# Mutating a nanobody against Leptolinea MoaD

The target was the molybdenum cofactor biosynthesis protein MoaD from Leptolinea, possibly a single domain of it: MVNINLHAVFSVETGVKKFRLDIPEGTPAGKAILQIVALYPALRKYWITEDNGLSEHVFVVLNGKDIYTYPEGLQTLLTAEDTLDFFSPLAGG

The starting binder was a 120-residue nanobody: EVQLAESGGGLVEPGGSLRLSCAASGRTISDLKLGWGRQAPGKQRELVATILPNGITAYVDSVKGRFTISRDNAKNTVYLQMNSLKPEDTAVYYCNAAPPGRDGRTGGSWGQGTQVTVSS

Structure prediction before any mutation:
Amino acid sequence: MVNINLHAVFSVETGVKKFRLDIPEGTPAGKAILQIVALYPALRKYWITEDNGLSEHVFVVLNGKDIYTYPEGLQTLLTAEDTLDFFSPLAGG
Amino acid sequence: EVQLAESGGGLVEPGGSLRLSCAASGRTISDLKLGWGRQAPGKQRELVATILPNGITAYVDSVKGRFTISRDNAKNTVYLQMNSLKPEDTAVYYCNAAPPGRDGRTGGSWGQGTQVTVSS
Repeated sequence: MVNINLHAVFSVETGVKKFRLDIPEGTPAGKAILQIVALYPALRKYWITEDNGLSEHVFVVLNGKDIYTYPEGLQTLLTAEDTLDFFSPLAGG
Repeated sequence: EVQLAESGGGLVEPGGSLRLSCAASGRTISDLKLGWGRQAPGKQRELVATILPNGITAYVDSVKGRFTISRDNAKNTVYLQMNSLKPEDTAVYYCNAAPPGRDGRTGGSWGQGTQVTVSS
């Protein structure tokens, strides 16, 4: 399972702050994000652009590092017990 | 639309198990996002387990490894297996259903609830 932490407005909009996502080993981070949006559709307007890309208004942190510091970015493969944190840049946290 | 009826609640000692069932009628559940919420006294209802039509599941951290959501599309039924129950799990448990892309909490259907009480 992958650990998911929603911060600030994302936790308010969904009613959930921390949850575990049961997805296959080796799922790319970008695919996991789409599954989270399917589980919590209120996130779509914050996370997903009109052309199905990732919004600039969500900051994605994998295991304490900005996802875009990984060479593969959103194609980075997730493994069991990985942690994804989702921050709003405007919330400062 | 979809009607939901929960069953299987009751009184159980800490460490015990219960299996909740939710029978759906009015439409098939195979293309629905299904879930279980709970509401403890004085608290807001929270979704604790969710399952997508593609089988992906999610659980709030407080129930990790203890609760399992499943669906039986042929029986039009969703289940919650609850193991290692704690007093903090005491709540009314509600079944939830929504089309994919609709918020289950605010835009979905809820059942009437079944009481689960975990006490010595």

Residues are numbered sequentially along each chain, without an antibody numbering scheme. Every structure and outcome here was computed, and none was tested at the bench.

## The site

The nanobody's CDR2 and the framework just after it ran along a target strand, forming backbone hydrogen bonds with K18, R20 and D22. CDR1 and CDR2 also met a target helix bearing Q35, A38 and L39, while CDR3 reached the target's E13 and T14. Each trial changed the working design, meaning the best one so far.

## Trial 1: L52I

L52 in CDR2 rested against A38 and L39 of the target helix. With isoleucine there, computed binding fell sharply, and no reliable pose emerged. Isoleucine branches closer to the backbone than leucine, so shape probably mattered more than hydrophobicity alone.

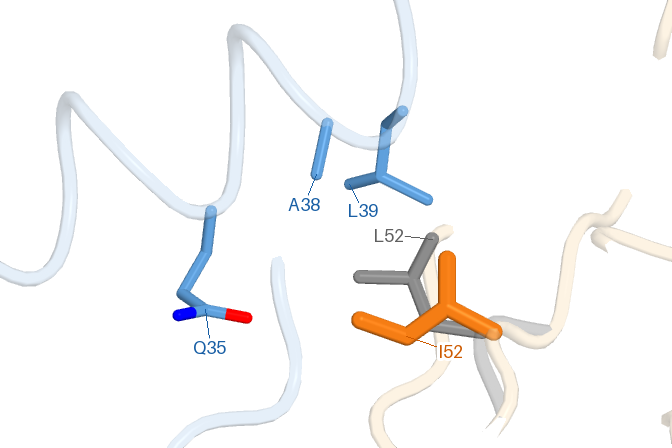
L52I laid onto the earlier pose beside target Q35, A38 and L39, with the old side chain gray, the new one orange and target residues blue. Only one of the repeated predictions is pictured each time, with dashes for its possible hydrogen bonds; the text counts only contacts that most of the models share.

## Trial 2: K33R

K33 in CDR1 hydrogen-bonded to the backbone of target A38 and L39 and lay against L39. Arginine was predicted to weaken binding, and the complex became uncertain. It preserved the charge, but its broad, flat tip may have fitted these backbone oxygens less well than lysine's compact amine.

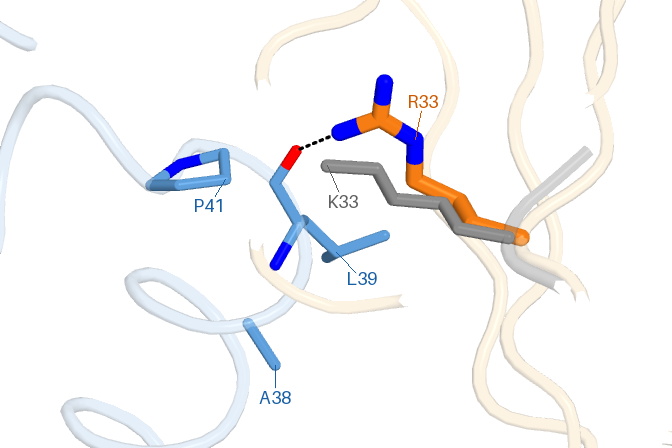
K33R with target A38, L39 and P41.

## Trial 3: R102N

R102 in CDR3 only grazed target P41. The asparagine variant underperformed in silico and could not be placed with confidence. So faint a contact does not explain the loss.

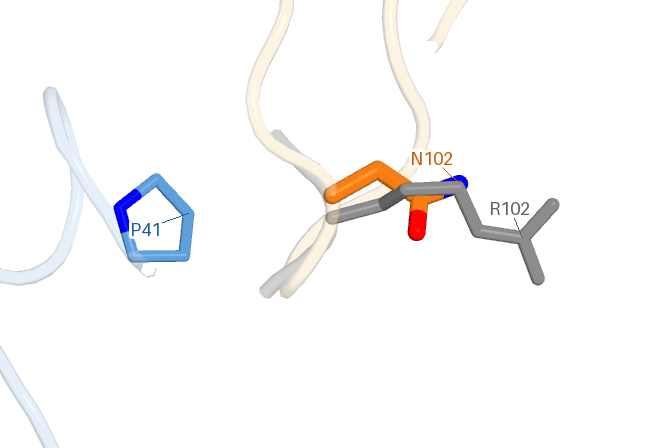
R102N near target P41.

## Trial 4: I56G

I56 in CDR2 nestled against target I23 and Q35. By the model, glycine made the nanobody far less likely to bind. No dependable pose remained, plausibly because removing the side chain left a gap and loosened the loop.

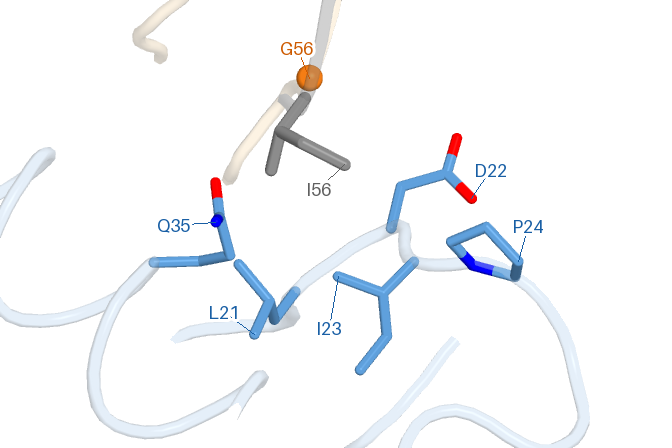
I56G laid onto the earlier pose, with target L21, D22, I23, P24 and Q35.

## Trial 5: A58M

The methyl group of A58 in CDR2 touched target F19 and L39. Methionine brought a large predicted loss, with no settled binding mode. There was probably too little room between the target's strand and helix for a long side chain.

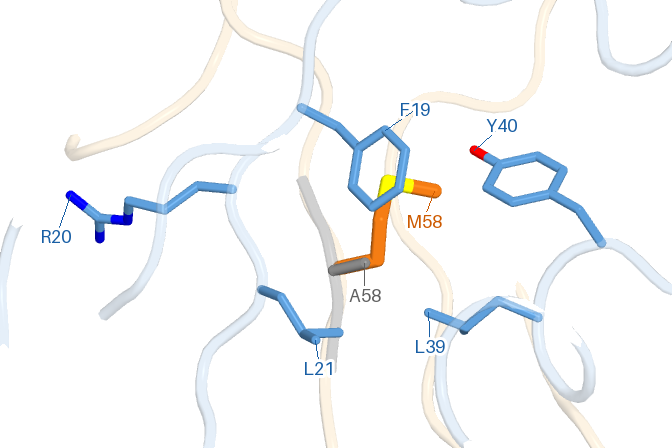
A58M among target F19, R20, L21, L39 and Y40.

## Trial 6: T57H

T57 in CDR2 paired its backbone with that of target D22. Histidine left computed binding about level and was not kept. It retained the pairing and added a hydrogen bond and packing with D22, while binder V60 reached target V16. However, binder K33 lost its bond to target A38, binder R105 lost its bond to target T14, and binder A58 left target L39. The gains and losses may have cancelled.

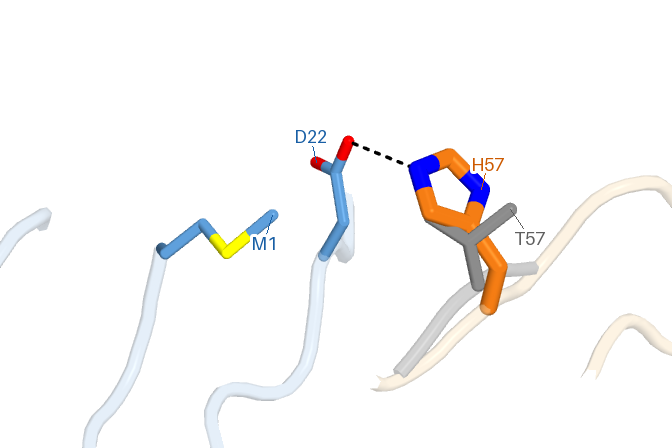
T57H with target M1 and D22.

## Trial 7: T57S

Serine removed a methyl group from the same threonine, whose backbone bonded to target D22. This variant strongly outperformed the working design in silico and replaced it. The backbone bond persisted, and binder A58 lost contact with target L39. These contacts do not explain the gain, though a small, unbranched residue may have let the paired backbones settle more comfortably.

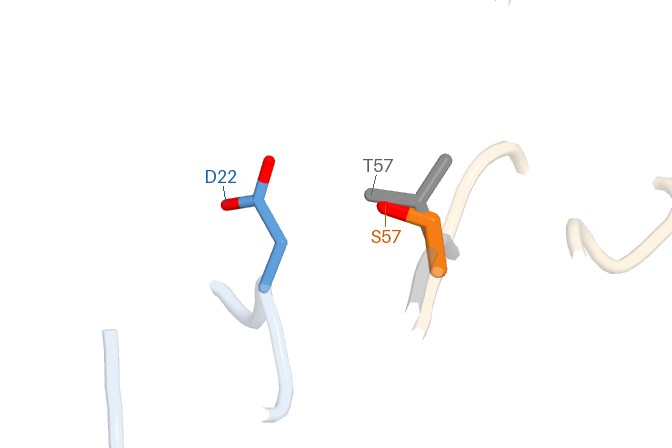
T57S beside target D22.

## Trial 8: T50L

In the working design, now carrying T57S, T50 of CDR2 brushed target L39 and Y40. Leucine was predicted to weaken binding greatly. The model found no convincing pose, suggesting that a larger, nonpolar side chain did not suit this spot despite its hydrophobic neighbours.

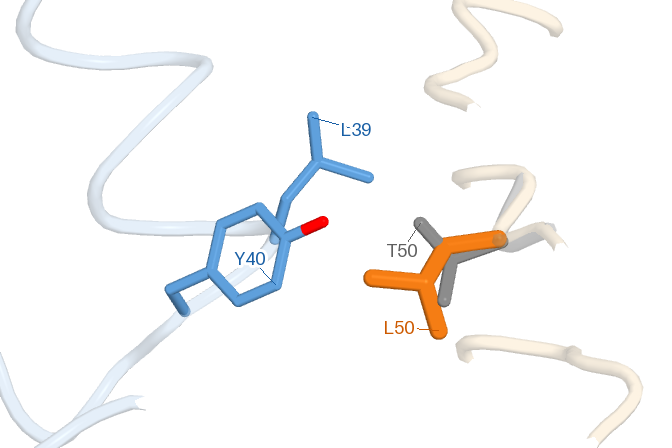
T50L laid onto the earlier pose, with target L39 and Y40.

## Trial 9: K33I

Binder K33 still lay against target L39 and hydrogen-bonded to its backbone. Computed binding dropped steeply with isoleucine, and the pose became unreliable. Isoleucine's side chain cannot donate a hydrogen bond. Together with the milder loss for arginine, this suggested that both lysine's amine and its slender shape mattered.

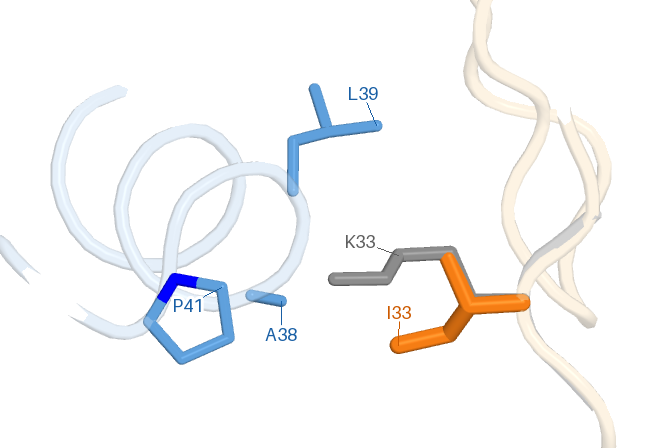
K33I laid onto the earlier pose, with target A38, L39 and P41.

## Trial 10: T50V

Valine swapped a methyl for the hydroxyl of binder T50, which lightly touched target L39 and Y40. The result was a large predicted loss and an uncertain complex. Valine and threonine are nearly the same size, so polarity seemed important here, although the hydroxyl had shown no hydrogen bond to the target.

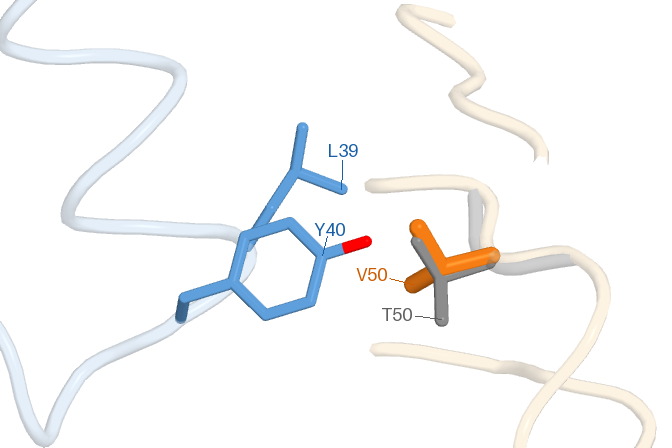
T50V laid onto the earlier pose, with target L39 and Y40.

## Trial 11: I51V

I51 in CDR2 made only glancing contact with target L39. Shortening it to valine made little difference in silico, and the working design stayed as it was. V51 kept that faint contact, and binder R105 gained packing against target T14. Position 51 probably contributed little directly to the interface.

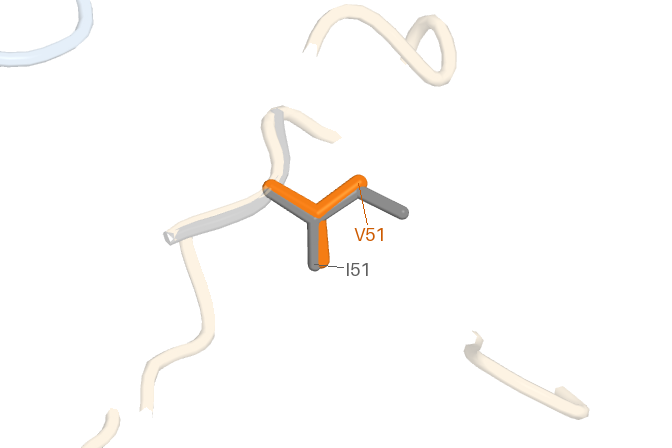
I51V, with no target residue close enough to be drawn.

## Trial 12: N54H

N54 in CDR2 formed a hydrogen bond with target Q35. The histidine variant was much less likely to bind, by the model. H54 held no stable contact with the target, though binder A58 regained its contact with target L39. The ring probably could not reproduce the geometry of asparagine's amide.

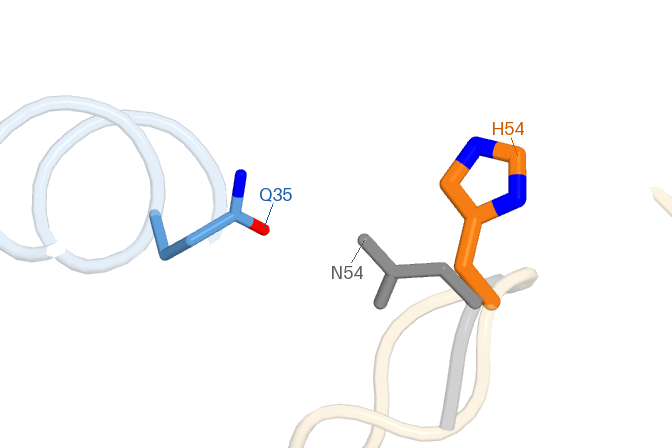
N54H near target Q35.

## Trial 13: A58F

Binder A58, then resting against target F19, became phenylalanine. This variant underperformed by a wide margin in silico. The nanobody adopted a different pose, with F58 against the target's F59, V61 and F87. The ring probably did not fit the original site, and its new hydrophobic contacts did not compensate.

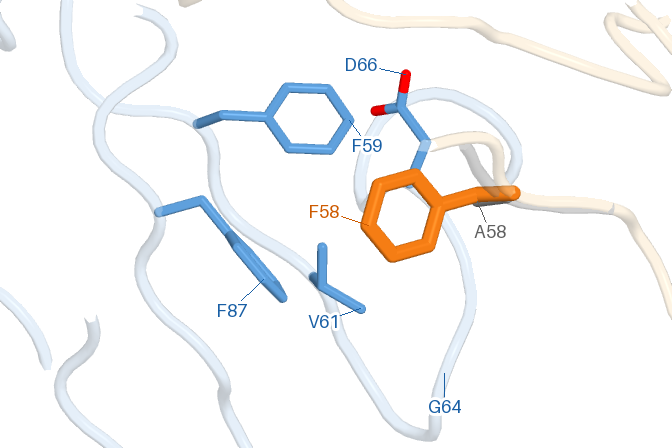
A58F with the old binder laid onto the new pose, showing target F59, V61, G64, D66 and F87.

## Trial 14: I56L

Leucine replaced binder I56, which packed against target I23 and Q35. Computed binding went down markedly, and no trustworthy pose was found. Unlike glycine, leucine preserved the volume, so the site appeared to depend on isoleucine's particular branching too.

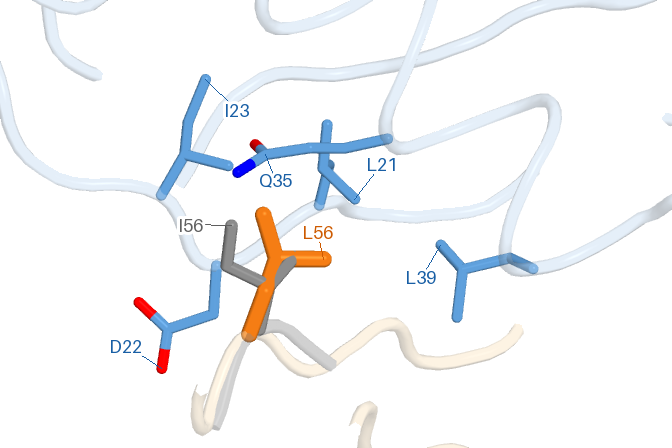
I56L with target L21, D22, I23, Q35 and L39.

## Trial 15: A58I

Isoleucine took the place of binder A58 and its contact with target F19. A large predicted loss followed, without a well-defined complex. Flexible, aromatic and branched replacements had now all lowered computed binding here, pointing to size as the shared problem.

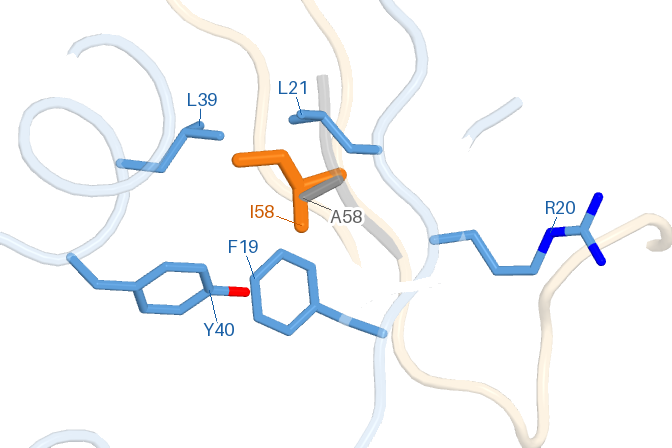
A58I laid onto the earlier pose, with target F19, R20, L21, L39 and Y40.

## Trial 16: Y59T

Y59 in CDR2 leaned on target M1 and paired its backbone with target R20. Threonine was predicted to strengthen binding and joined T57S in the working design. The M1 contact disappeared, but the backbone bond remained. Binder A58 gained packing against target Y40, as did binder R105 against target T14. Threonine favors strand conformations, and its smaller size may have let neighbouring residues sit closer.

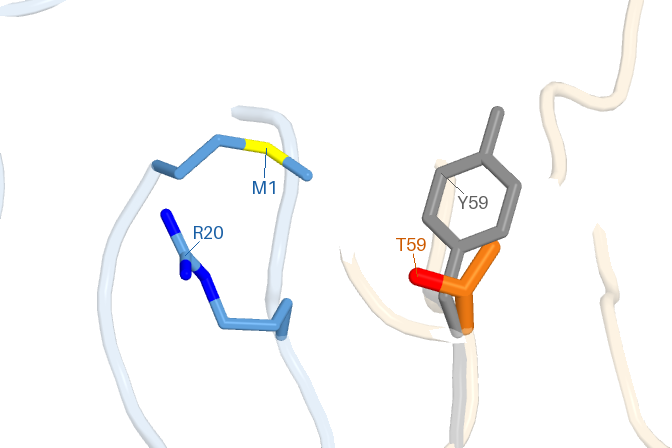
Y59T with target M1 and R20.

## Trial 17: I56K

In the T57S/Y59T design, lysine replaced binder I56 at its contact with target I23 and Q35. The variant fared far worse in silico and could not be positioned reliably. A flexible, charged chain was probably a poor substitute for compact hydrophobic packing, consistent with the shape preference suggested by glycine and leucine.

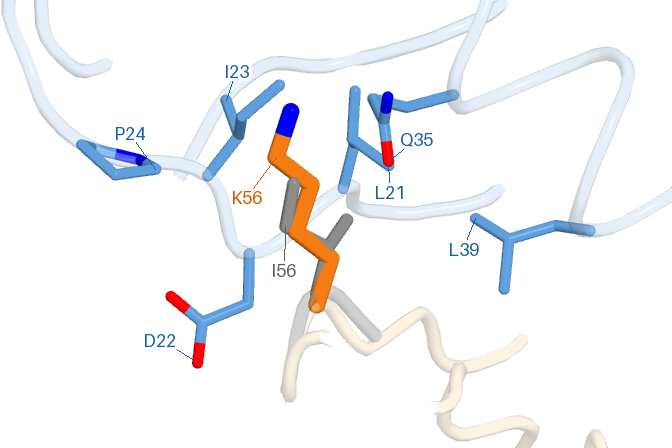
I56K laid onto the earlier pose, with target L21, D22, I23, P24, Q35 and L39.

## Trial 18: T50N

Binder T50 now sat against target L39. With asparagine, computed binding was essentially unchanged, and the mutation was not carried forward. N50 traded that packing for a hydrogen bond to the L39 backbone. Set beside leucine and valine, this suggested a preference for small polar residues.

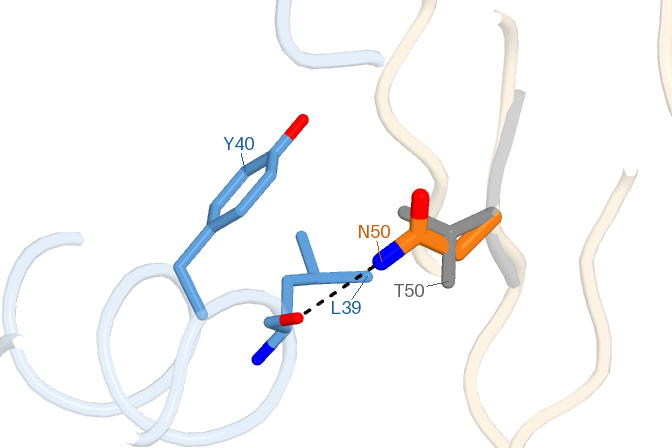
T50N with target L39 and Y40.

## Trial 19: N54D

Aspartate replaced binder N54, the hydrogen-bonding partner of target Q35. It was predicted to weaken binding severely and left the pose unresolved. Aspartate resembles asparagine in shape, but is negatively charged and its side chain cannot donate a hydrogen bond. With the histidine result, this pointed to a need for the neutral amide.

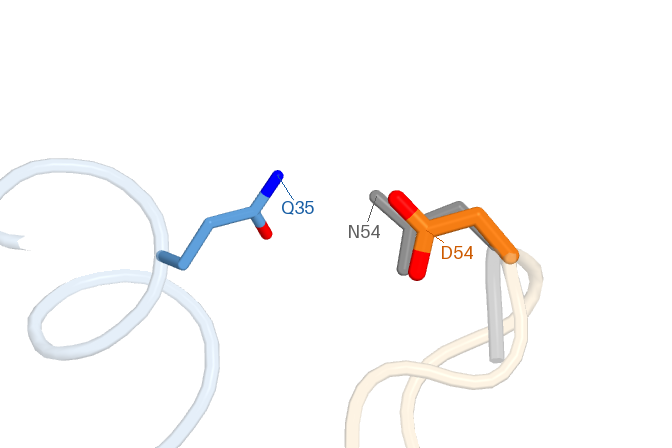
N54D near target Q35.

## The resulting design

The best design overall was T57S/Y59T: EVQLAESGGGLVEPGGSLRLSCAASGRTISDLKLGWGRQAPGKQRELVATILPNGISATVDSVKGRFTISRDNAKNTVYLQMNSLKPEDTAVYYCNAAPPGRDGRTGGSWGQGTQVTVSS

It far outperformed the starting nanobody in silico, and its interface was predicted with confidence. Both retained mutations made a side chain smaller where the binder's backbone paired with the target strand.

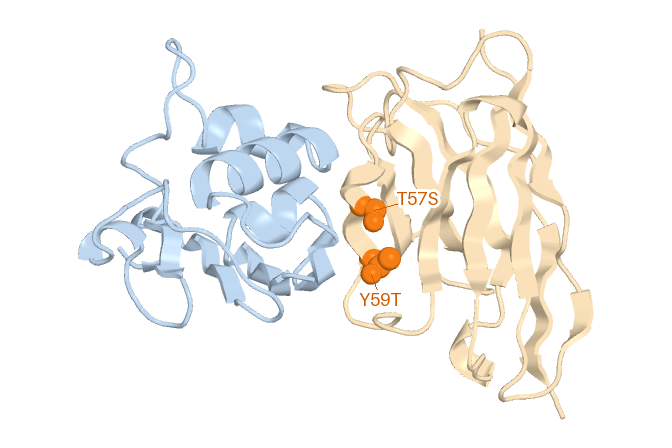
The whole final complex, with the target pale blue, the binder pale orange and the side chains that differ from the start as orange spheres.

## What this target wants from a binder

The predictions favored preserving the backbone pairing of binder positions 57, 59 and 61 with target D22, R20 and K18. Serine did best at 57, and threonine did better than tyrosine at 59. Between them, position 58 favored a tiny alanine against target F19 and Y40.

Around the target helix, the model preferred lysine at binder position 33 to reach the L39 backbone, leucine at 52 against A38 and L39, asparagine at 54 for Q35, and isoleucine at 56 against I23 and Q35. Position 50 accepted polar threonine or asparagine, and 51 tolerated valine. In CDR3, arginine was preferred to asparagine at 102, while R105 bonded to the backbone of target E13 and T14 but was never varied.

The predictions argued against bulk at binder position 58, nonpolar side chains at 50, and even conservative swaps at 33, 52, 54 and 56.